Scientist: The target is the DUF7344 domain-containing protein from Natronococcus: MSDEVSRALSRALRRQVLSTLLEHEDGIDLDSLADENPVVASQWEQNQIELYHSHLPKLDDLGFIHWKPETQRIERGERFDEIRAVLDTPDVGDDDSFSSPTSLVFP

The starting minibinder is: NNEEEISPEDYIEAVRLEVRIQRIIKRIKKERRITIYQLARILRYLRRIRRVSKSEEARFFIRVVLKFLVEVLEKAAAAQ

Folding the sequences together gives this model.
Amino acid sequence: MSDEVSRALSRALRRQVLSTLLEHEDGIDLDSLADENPVVASQWEQNQIELYHSHLPKLDDLGFIHWKPETQRIERGERFDEIRAVLDTPDVGDDDSFSSPTSLVFP
Amino acid sequence: NNEEEISPEDYIEAVRLEVRIQRIIKRIKKERRITIYQLARILRYLRRIRRVSKSEEARFFIRVVLKFLVEVLEKAAAAQ
Repeated sequence: MSDEVSRALSRALRRQVLSTLLEHEDGIDLDSLADENPVVASQWEQNQIELYHSHLPKLDDLGFIHWKPETQRIERGERFDEIRAVLDTPDVGDDDSFSSPTSLVFP
Repeated sequence: NNEEEISPEDYIEAVRLEVRIQRIIKRIKKERRITIYQLARILRYLRRIRRVSKSEEARFFIRVVLKFLVEVLEKAAAAQ
């Protein structure tokens, strides 16, 4: 794992941005990222400031994302595959089927 | 744990477990449904993160995910 990848992954908010992008090949806007990631949504006002002024510019400078602040758009950068190589592992032994007879629905 | 050095293997393990948890959470939110298996998997992964990482950021992640699970279960119970 490169020093730059290690630095990118050293903060929880940066990890959550990158992990969410694993599931969004075409990118995501900042509000949608918060809607699906409870870590980002927690303390949203403070996290929004840190993302906008520190974390997203840093990930962009490193080439892991493309950050478009005018539209609040986050897309995978040219070096995103280095992040994927570290983060994206198979879920061996995990059950992702919804064949379970017991589930709870919520509004 | 920041006070006692975390091994690179344990750090990467914890980071990968965060990714697995987030994928499950995304499905729960999209489907507005949680299964017993999803709940058990998230709790198992959180226990593993707590065991291998003592950092403040790991504790924060665990707290937020547990709060999310409580909120989901409370909403489900209220809908009964």

Colleague: All structures and outcomes here are computed predictions, with no experiment to confirm them.

Scientist: The first variant is E3D/V15F. Binder E3 has no steady contact, while V15, in the first helix, rests against target R15. Is predicted binding tighter, looser or the same?

Colleague: Tighter, so this becomes the running best. F15 reaches target L9, R15, L18, S19, I83 and L87, while D3 stays unengaged. The ring probably fills a largely hydrophobic pocket better than valine, though the swaps aren't tested separately.

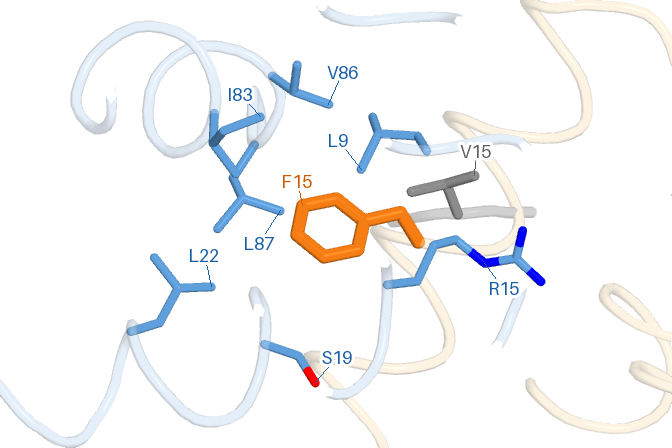
V15F, with the old side chain gray, the new one orange, and target residues including L9, I83 and L87 blue. Each close-up shows one of several predicted models, with close polar atoms joined by dashes; the description keeps to bonds found in a majority of the models.

Scientist: In F15M/I28V/I36W, F15 starts in that pocket, I28 touches target F106, and I36 shares a backbone hydrogen bond with target T102. Is binding increased, decreased or unchanged?

Colleague: Decreased, by prediction. M15 keeps only target R15 and L87. V28 still touches F106, and W36 meets T102 without the backbone bond. An emptier pocket or the missing bond could be responsible.

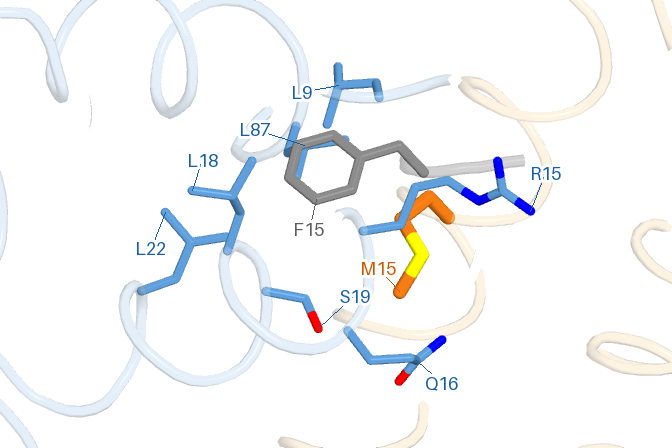
F15M beside target L9, R15, L18 and L87.

Scientist: Binder Y11 lies against target L9 and S10, R32 pairs backbones with target F106, and Y37 touches target S100. Which way, if any, does Y11H/R32Y/Y37N move binding?

Colleague: Sharply downward in the prediction. No reliable bound arrangement emerges, so there are no new contacts to explain why.

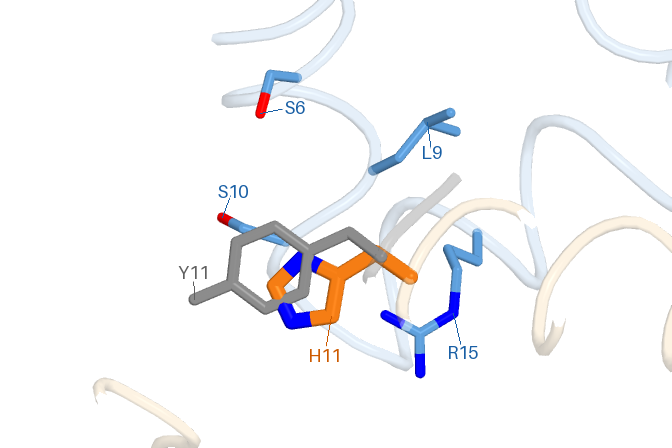
Y11H near target S6, L9 and S10.

Scientist: Y11L/A14L/E74R replaces that same tyrosine, along with A14, which grazes target R15, and E74, which has no steady partner. Is it worth pursuing?

Colleague: Yes, it's predicted to bind better, and all three swaps carry forward. L11 contacts target S6 as well as L9 and S10, L14 settles against target R15, and R74 stays free. The leucines plausibly extend the packing around the pocket.

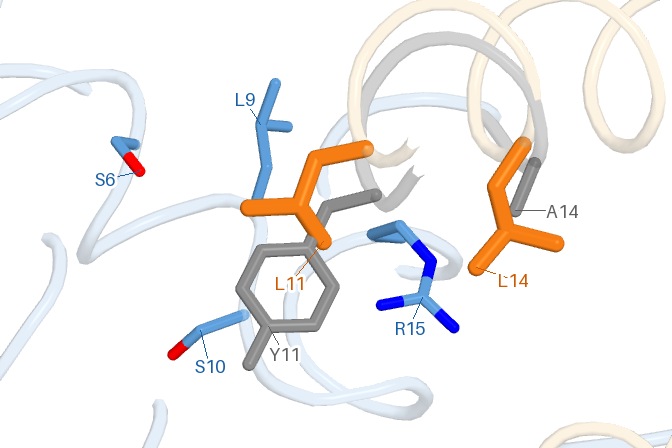
Y11L/A14L with target S6, L9, S10 and R15.

Scientist: F15L/K26R/Y37G changes the pocket residue, the lysine salt-bridged to target E36, and a tyrosine now touching target D96. Weaker or stronger?

Colleague: Neither, as predicted binding is about the same, so the running best stands. L15 keeps target L9, R15 and L87, R26 keeps the bridge, and G37 loses contact. Leucine may be an adequate hydrophobic substitute, unless another swap offsets its shorter reach.

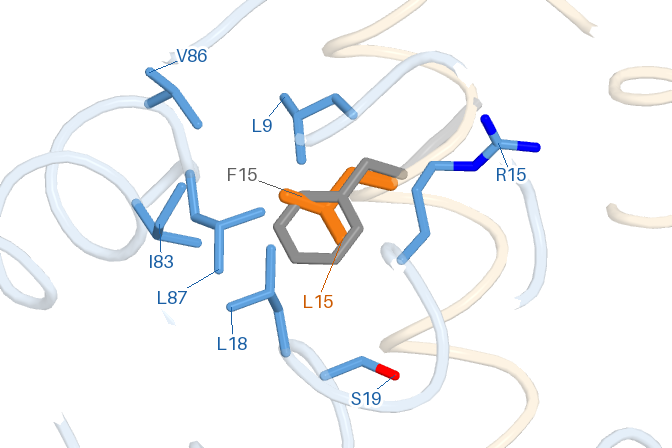
F15L among target L9, R15, I83 and L87.

Scientist: F15Y/F60Y adds hydroxyls to the pocket ring and to binder F60, which lies against target S42 and Q43. What's the verdict?

Colleague: Looser, as modelled. Y15 loses target L18 and S19, while Y60 hydrogen-bonds to S42 and still touches Q43. Burying a hydroxyl in a greasy pocket may be costly, although either swap could contribute.

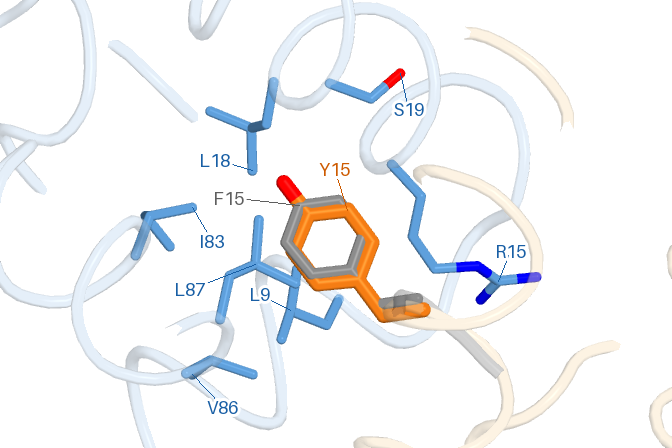
F15Y with target L9, L18, S19 and L87.

Scientist: Binder V19 touches target S19, L22 and L87, and Q22 hydrogen-bonds to target T20. Binder E57 salt-bridges target R11 and bonds to the backbone of A12. How would you classify V19L/Q22R/E57S?

Colleague: Predicted binding is decreased. L19 loses target L22, R22 bonds to target S19 instead, and S57 only brushes A12. Losing the R11 bridge may matter, as may the loss of binder K26's bridge to target E36.

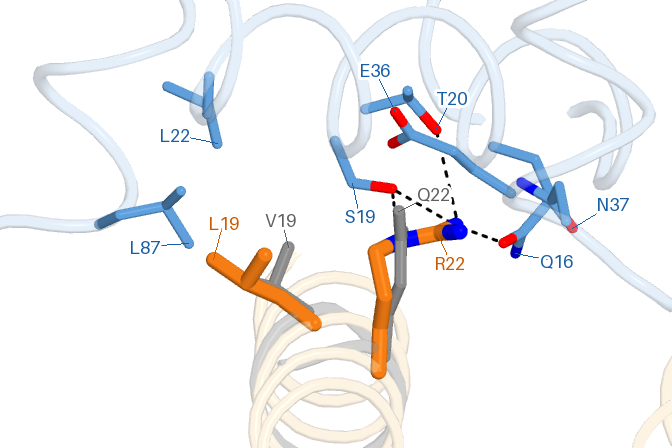
V19L/Q22R near target S19, T20, L22 and L87.

Scientist: L14H/V19I/Q22G revisits binder V19 and Q22, and replaces the leucine resting on target R15. In what direction does binding go?

Colleague: Downward, by prediction. I19 keeps valine's partners, but H14 hardly reaches R15, and G22 loses the bond to target T20. Glycine also tends to destabilize helices, which could add to the cost.

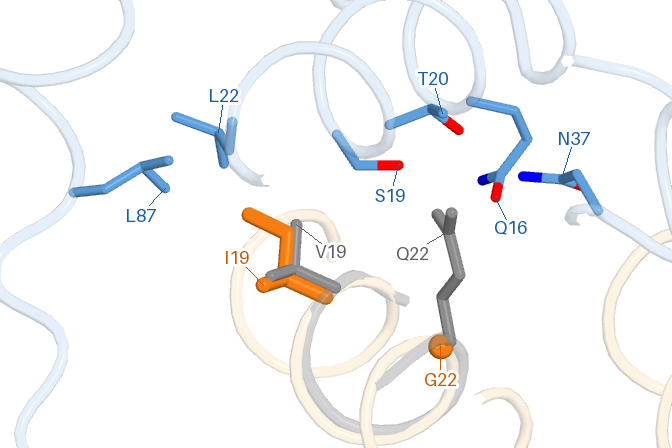
V19I/Q22G beside target S19, T20 and L22.

Scientist: Binder Q22 bonds to target T20, K29 bonds to the backbone of target D35, and R44 salt-bridges target D94. Is Q22L/K29L/R44D worth pursuing?

Colleague: Not for binding, which is predicted to be about unchanged. Binder L22 now lies against target N37 and P38, while L29 and D44 disengage. That packing and a new bridge from binder R27 to target D96 may offset the losses.

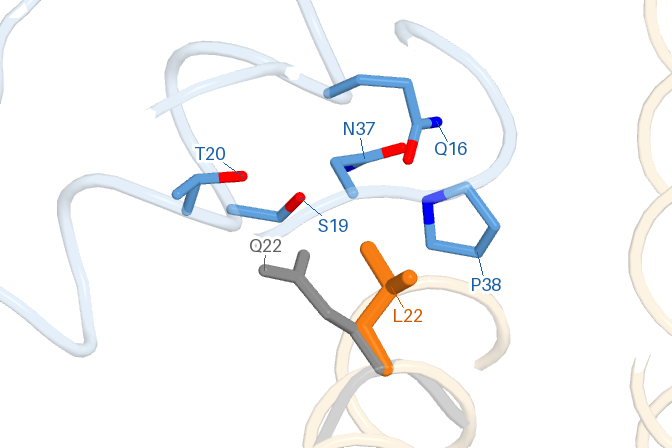
Q22L with target T20, N37 and P38.

Scientist: Binder R20 rests on target D91, T35 skims target T102 and S103, and V72 touches target F106. Is R20W/T35I/V72I weaker or stronger?

Colleague: Much weaker in the prediction. The binder can't be placed with confidence, so contacts don't reveal which swap is responsible.

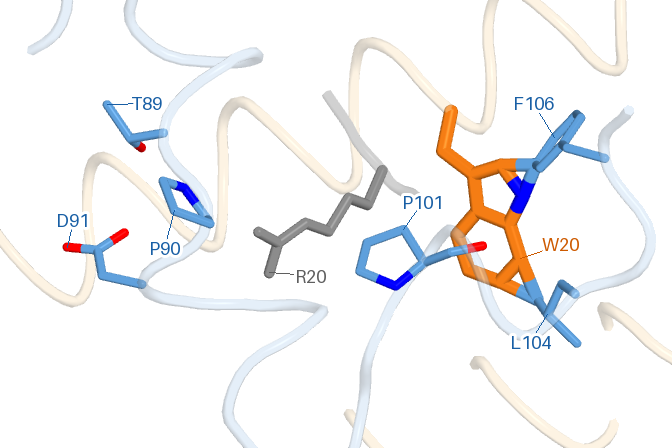
R20W near target T89, P90 and D91.

Scientist: For L11W/I28V/R33P, L11 starts against target S6, L9 and S10, I28 against target F106, and R33 against target S103. Tighter, looser or the same?

Colleague: Looser, as computed. W11 keeps its partners, but V28 and P33 lose theirs and the binder shifts. The backbone bonds from binder R32 and I34 to target F106 and L104 disappear. Proline suits strands poorly, so it may disrupt that pairing.

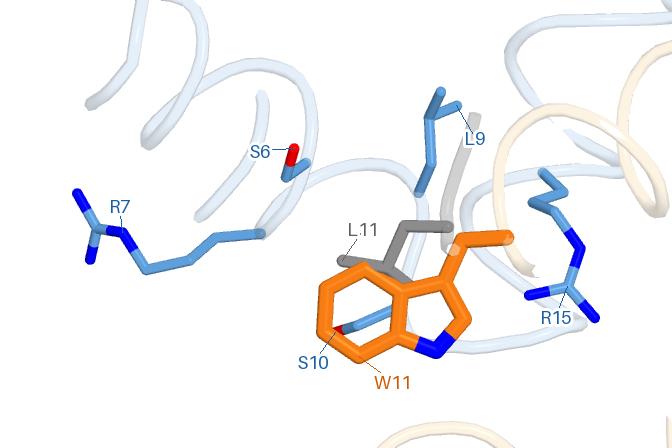
L11W beside target S6, L9 and S10.

Scientist: T35I/F60W/V72I again alters the residues by target T102, S103 and F106, now with the ring against target S42 and Q43. Increased, decreased or unchanged?

Colleague: Predicted binding is greatly decreased, with no trustworthy placement. Both variants containing T35I/V72I fare this way, which casts suspicion on the pair without isolating either swap.

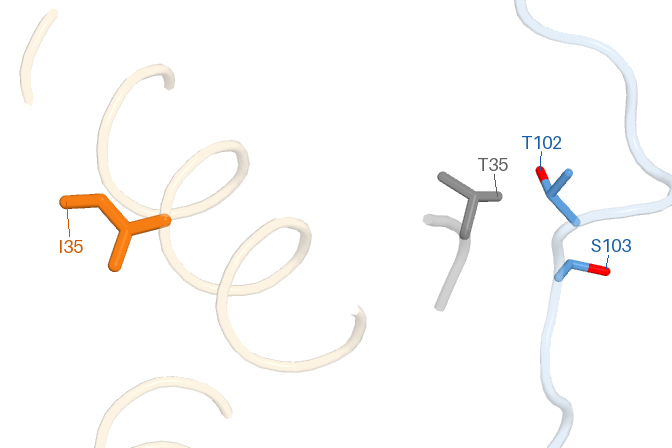
T35I, laid onto the earlier design's pose, with target T102 and S103.

Scientist: Binder I34 pairs backbones with target L104, which A76 also touches and Q80 grazes. Where does I34K/A76S/Q80E move binding?

Colleague: Far downward, by prediction, and the complex is too uncertain to read contacts from. One possibility is that charged and polar groups are poor neighbors for the target's leucine.

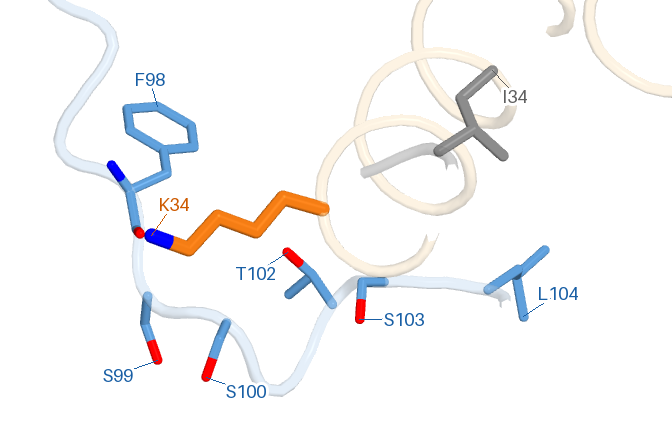
I34K, laid onto the earlier design's pose, near target T102, S103 and L104.

Scientist: I34F/E57L/K75R changes that same strand residue, the glutamate bridging target R11, and a lysine lying on target F106. Is this one worth pursuing?

Colleague: No, it's predicted to bind far worse. F34 keeps its backbone bond and adds packing with target L104 and F106, and R75 gains target P107. L57 touches target A12, L13 and V39 but gives up the R11 bridge, and binder K26 trades target E36 for E23. Both variants replacing E57 decline, suggesting its charge matters, though the contacts don't fully explain so large a drop.

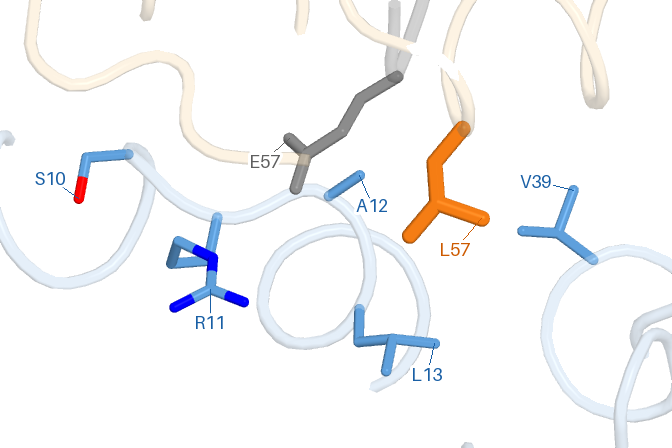
E57L among target R11, A12, L13 and V39.

Scientist: Binder K26 bridges target E36, K29 bonds to the backbone of target D35, and E56 has no steady contact. Weaker or stronger with K26R/K29R/E56D?

Colleague: Stronger, as predicted, making it the running best. Both arginines preserve those interactions, R26 adds packing against target E23, and D56 stays free. Binder Q22 also switches from target T20 to Q16. Arginine's broad charged tip may suit this acidic patch, but K26R also appears in an unchanged variant, so the credit belongs to the combination.

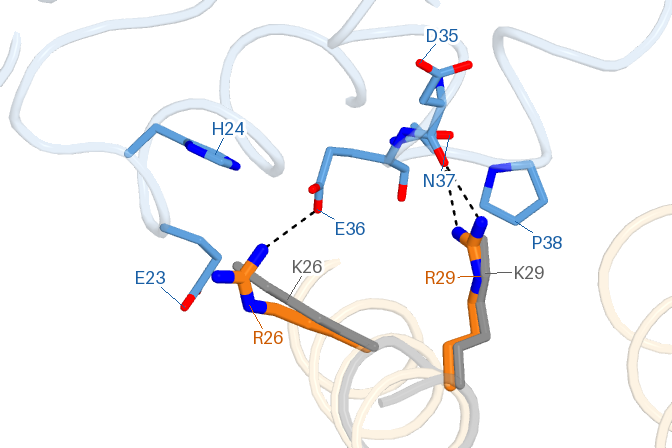
K26R/K29R with target E23, D35 and E36.

Scientist: In F15H/I24V/Y37H, F15 starts in the pocket, I24 has no lasting contact, and Y37 touches target S100. What's the verdict?

Colleague: Much looser, as modelled. H15 bonds to the backbone of target R15 but loses L18, S19 and I83. V24 stays unengaged, and H37 only skims S100. A polar ring probably suits the pocket poorly, consistent with the tyrosine variant.

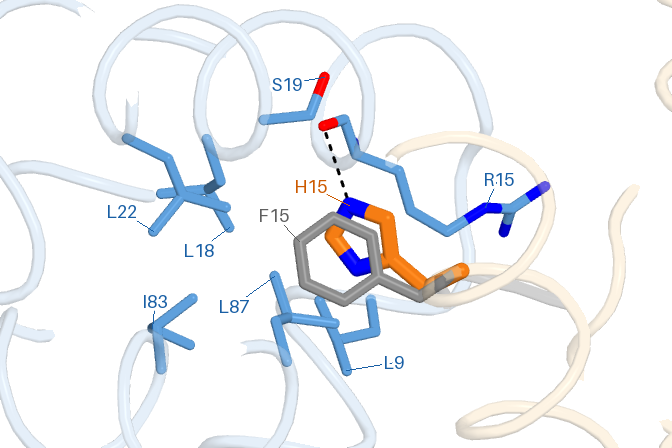
F15H among target R15, L18, S19 and I83.

Scientist: Which design is best overall?

Colleague: The one carrying E3D/Y11L/A14L/V15F/K26R/K29R/E56D/E74R. It has a confidently modelled interface and is predicted to bind far better than the start: NNDEEISPEDLIELFRLEVRIQRIIRRIRKERRITIYQLARILRYLRRIRRVSKSDEARFFIRVVLKFLVEVLRKAAAAQ

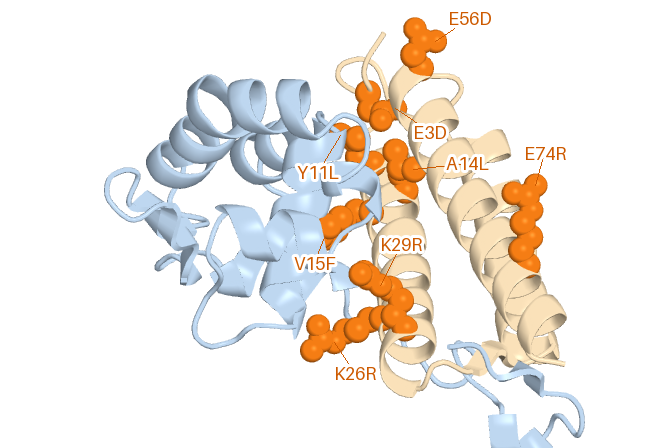
The whole final complex, with the target pale blue, the binder pale orange, and side chains that differ from the start as orange spheres.

Scientist: What does this target want from a binder?

Colleague: The swaps come in groups, so individual preferences are inferences. The predictions favor a hydrophobic anchor at binder position 15, in the pocket lined by target L9, L18, I83 and L87. Phenylalanine reaches the most of it, and leucine may be tolerated. Binder L11, L14 and V19 supply the surrounding packing.

They also favor complementary charges, with arginines at binder 26 and 29 by target E23, D35 and E36, and glutamate at 57 facing target R11. Binder 22 appears to accept glutamine or leucine. Binder 32, 34 and 36 should keep their backbone bonds to target F106, L104 and T102.

The predictions argue against polar rings at binder 15, glycine at 22, proline at 33, removing the charge at 57, and the T35I/V72I pair. Added packing alone is no assurance of better predicted binding, especially when it costs a salt bridge.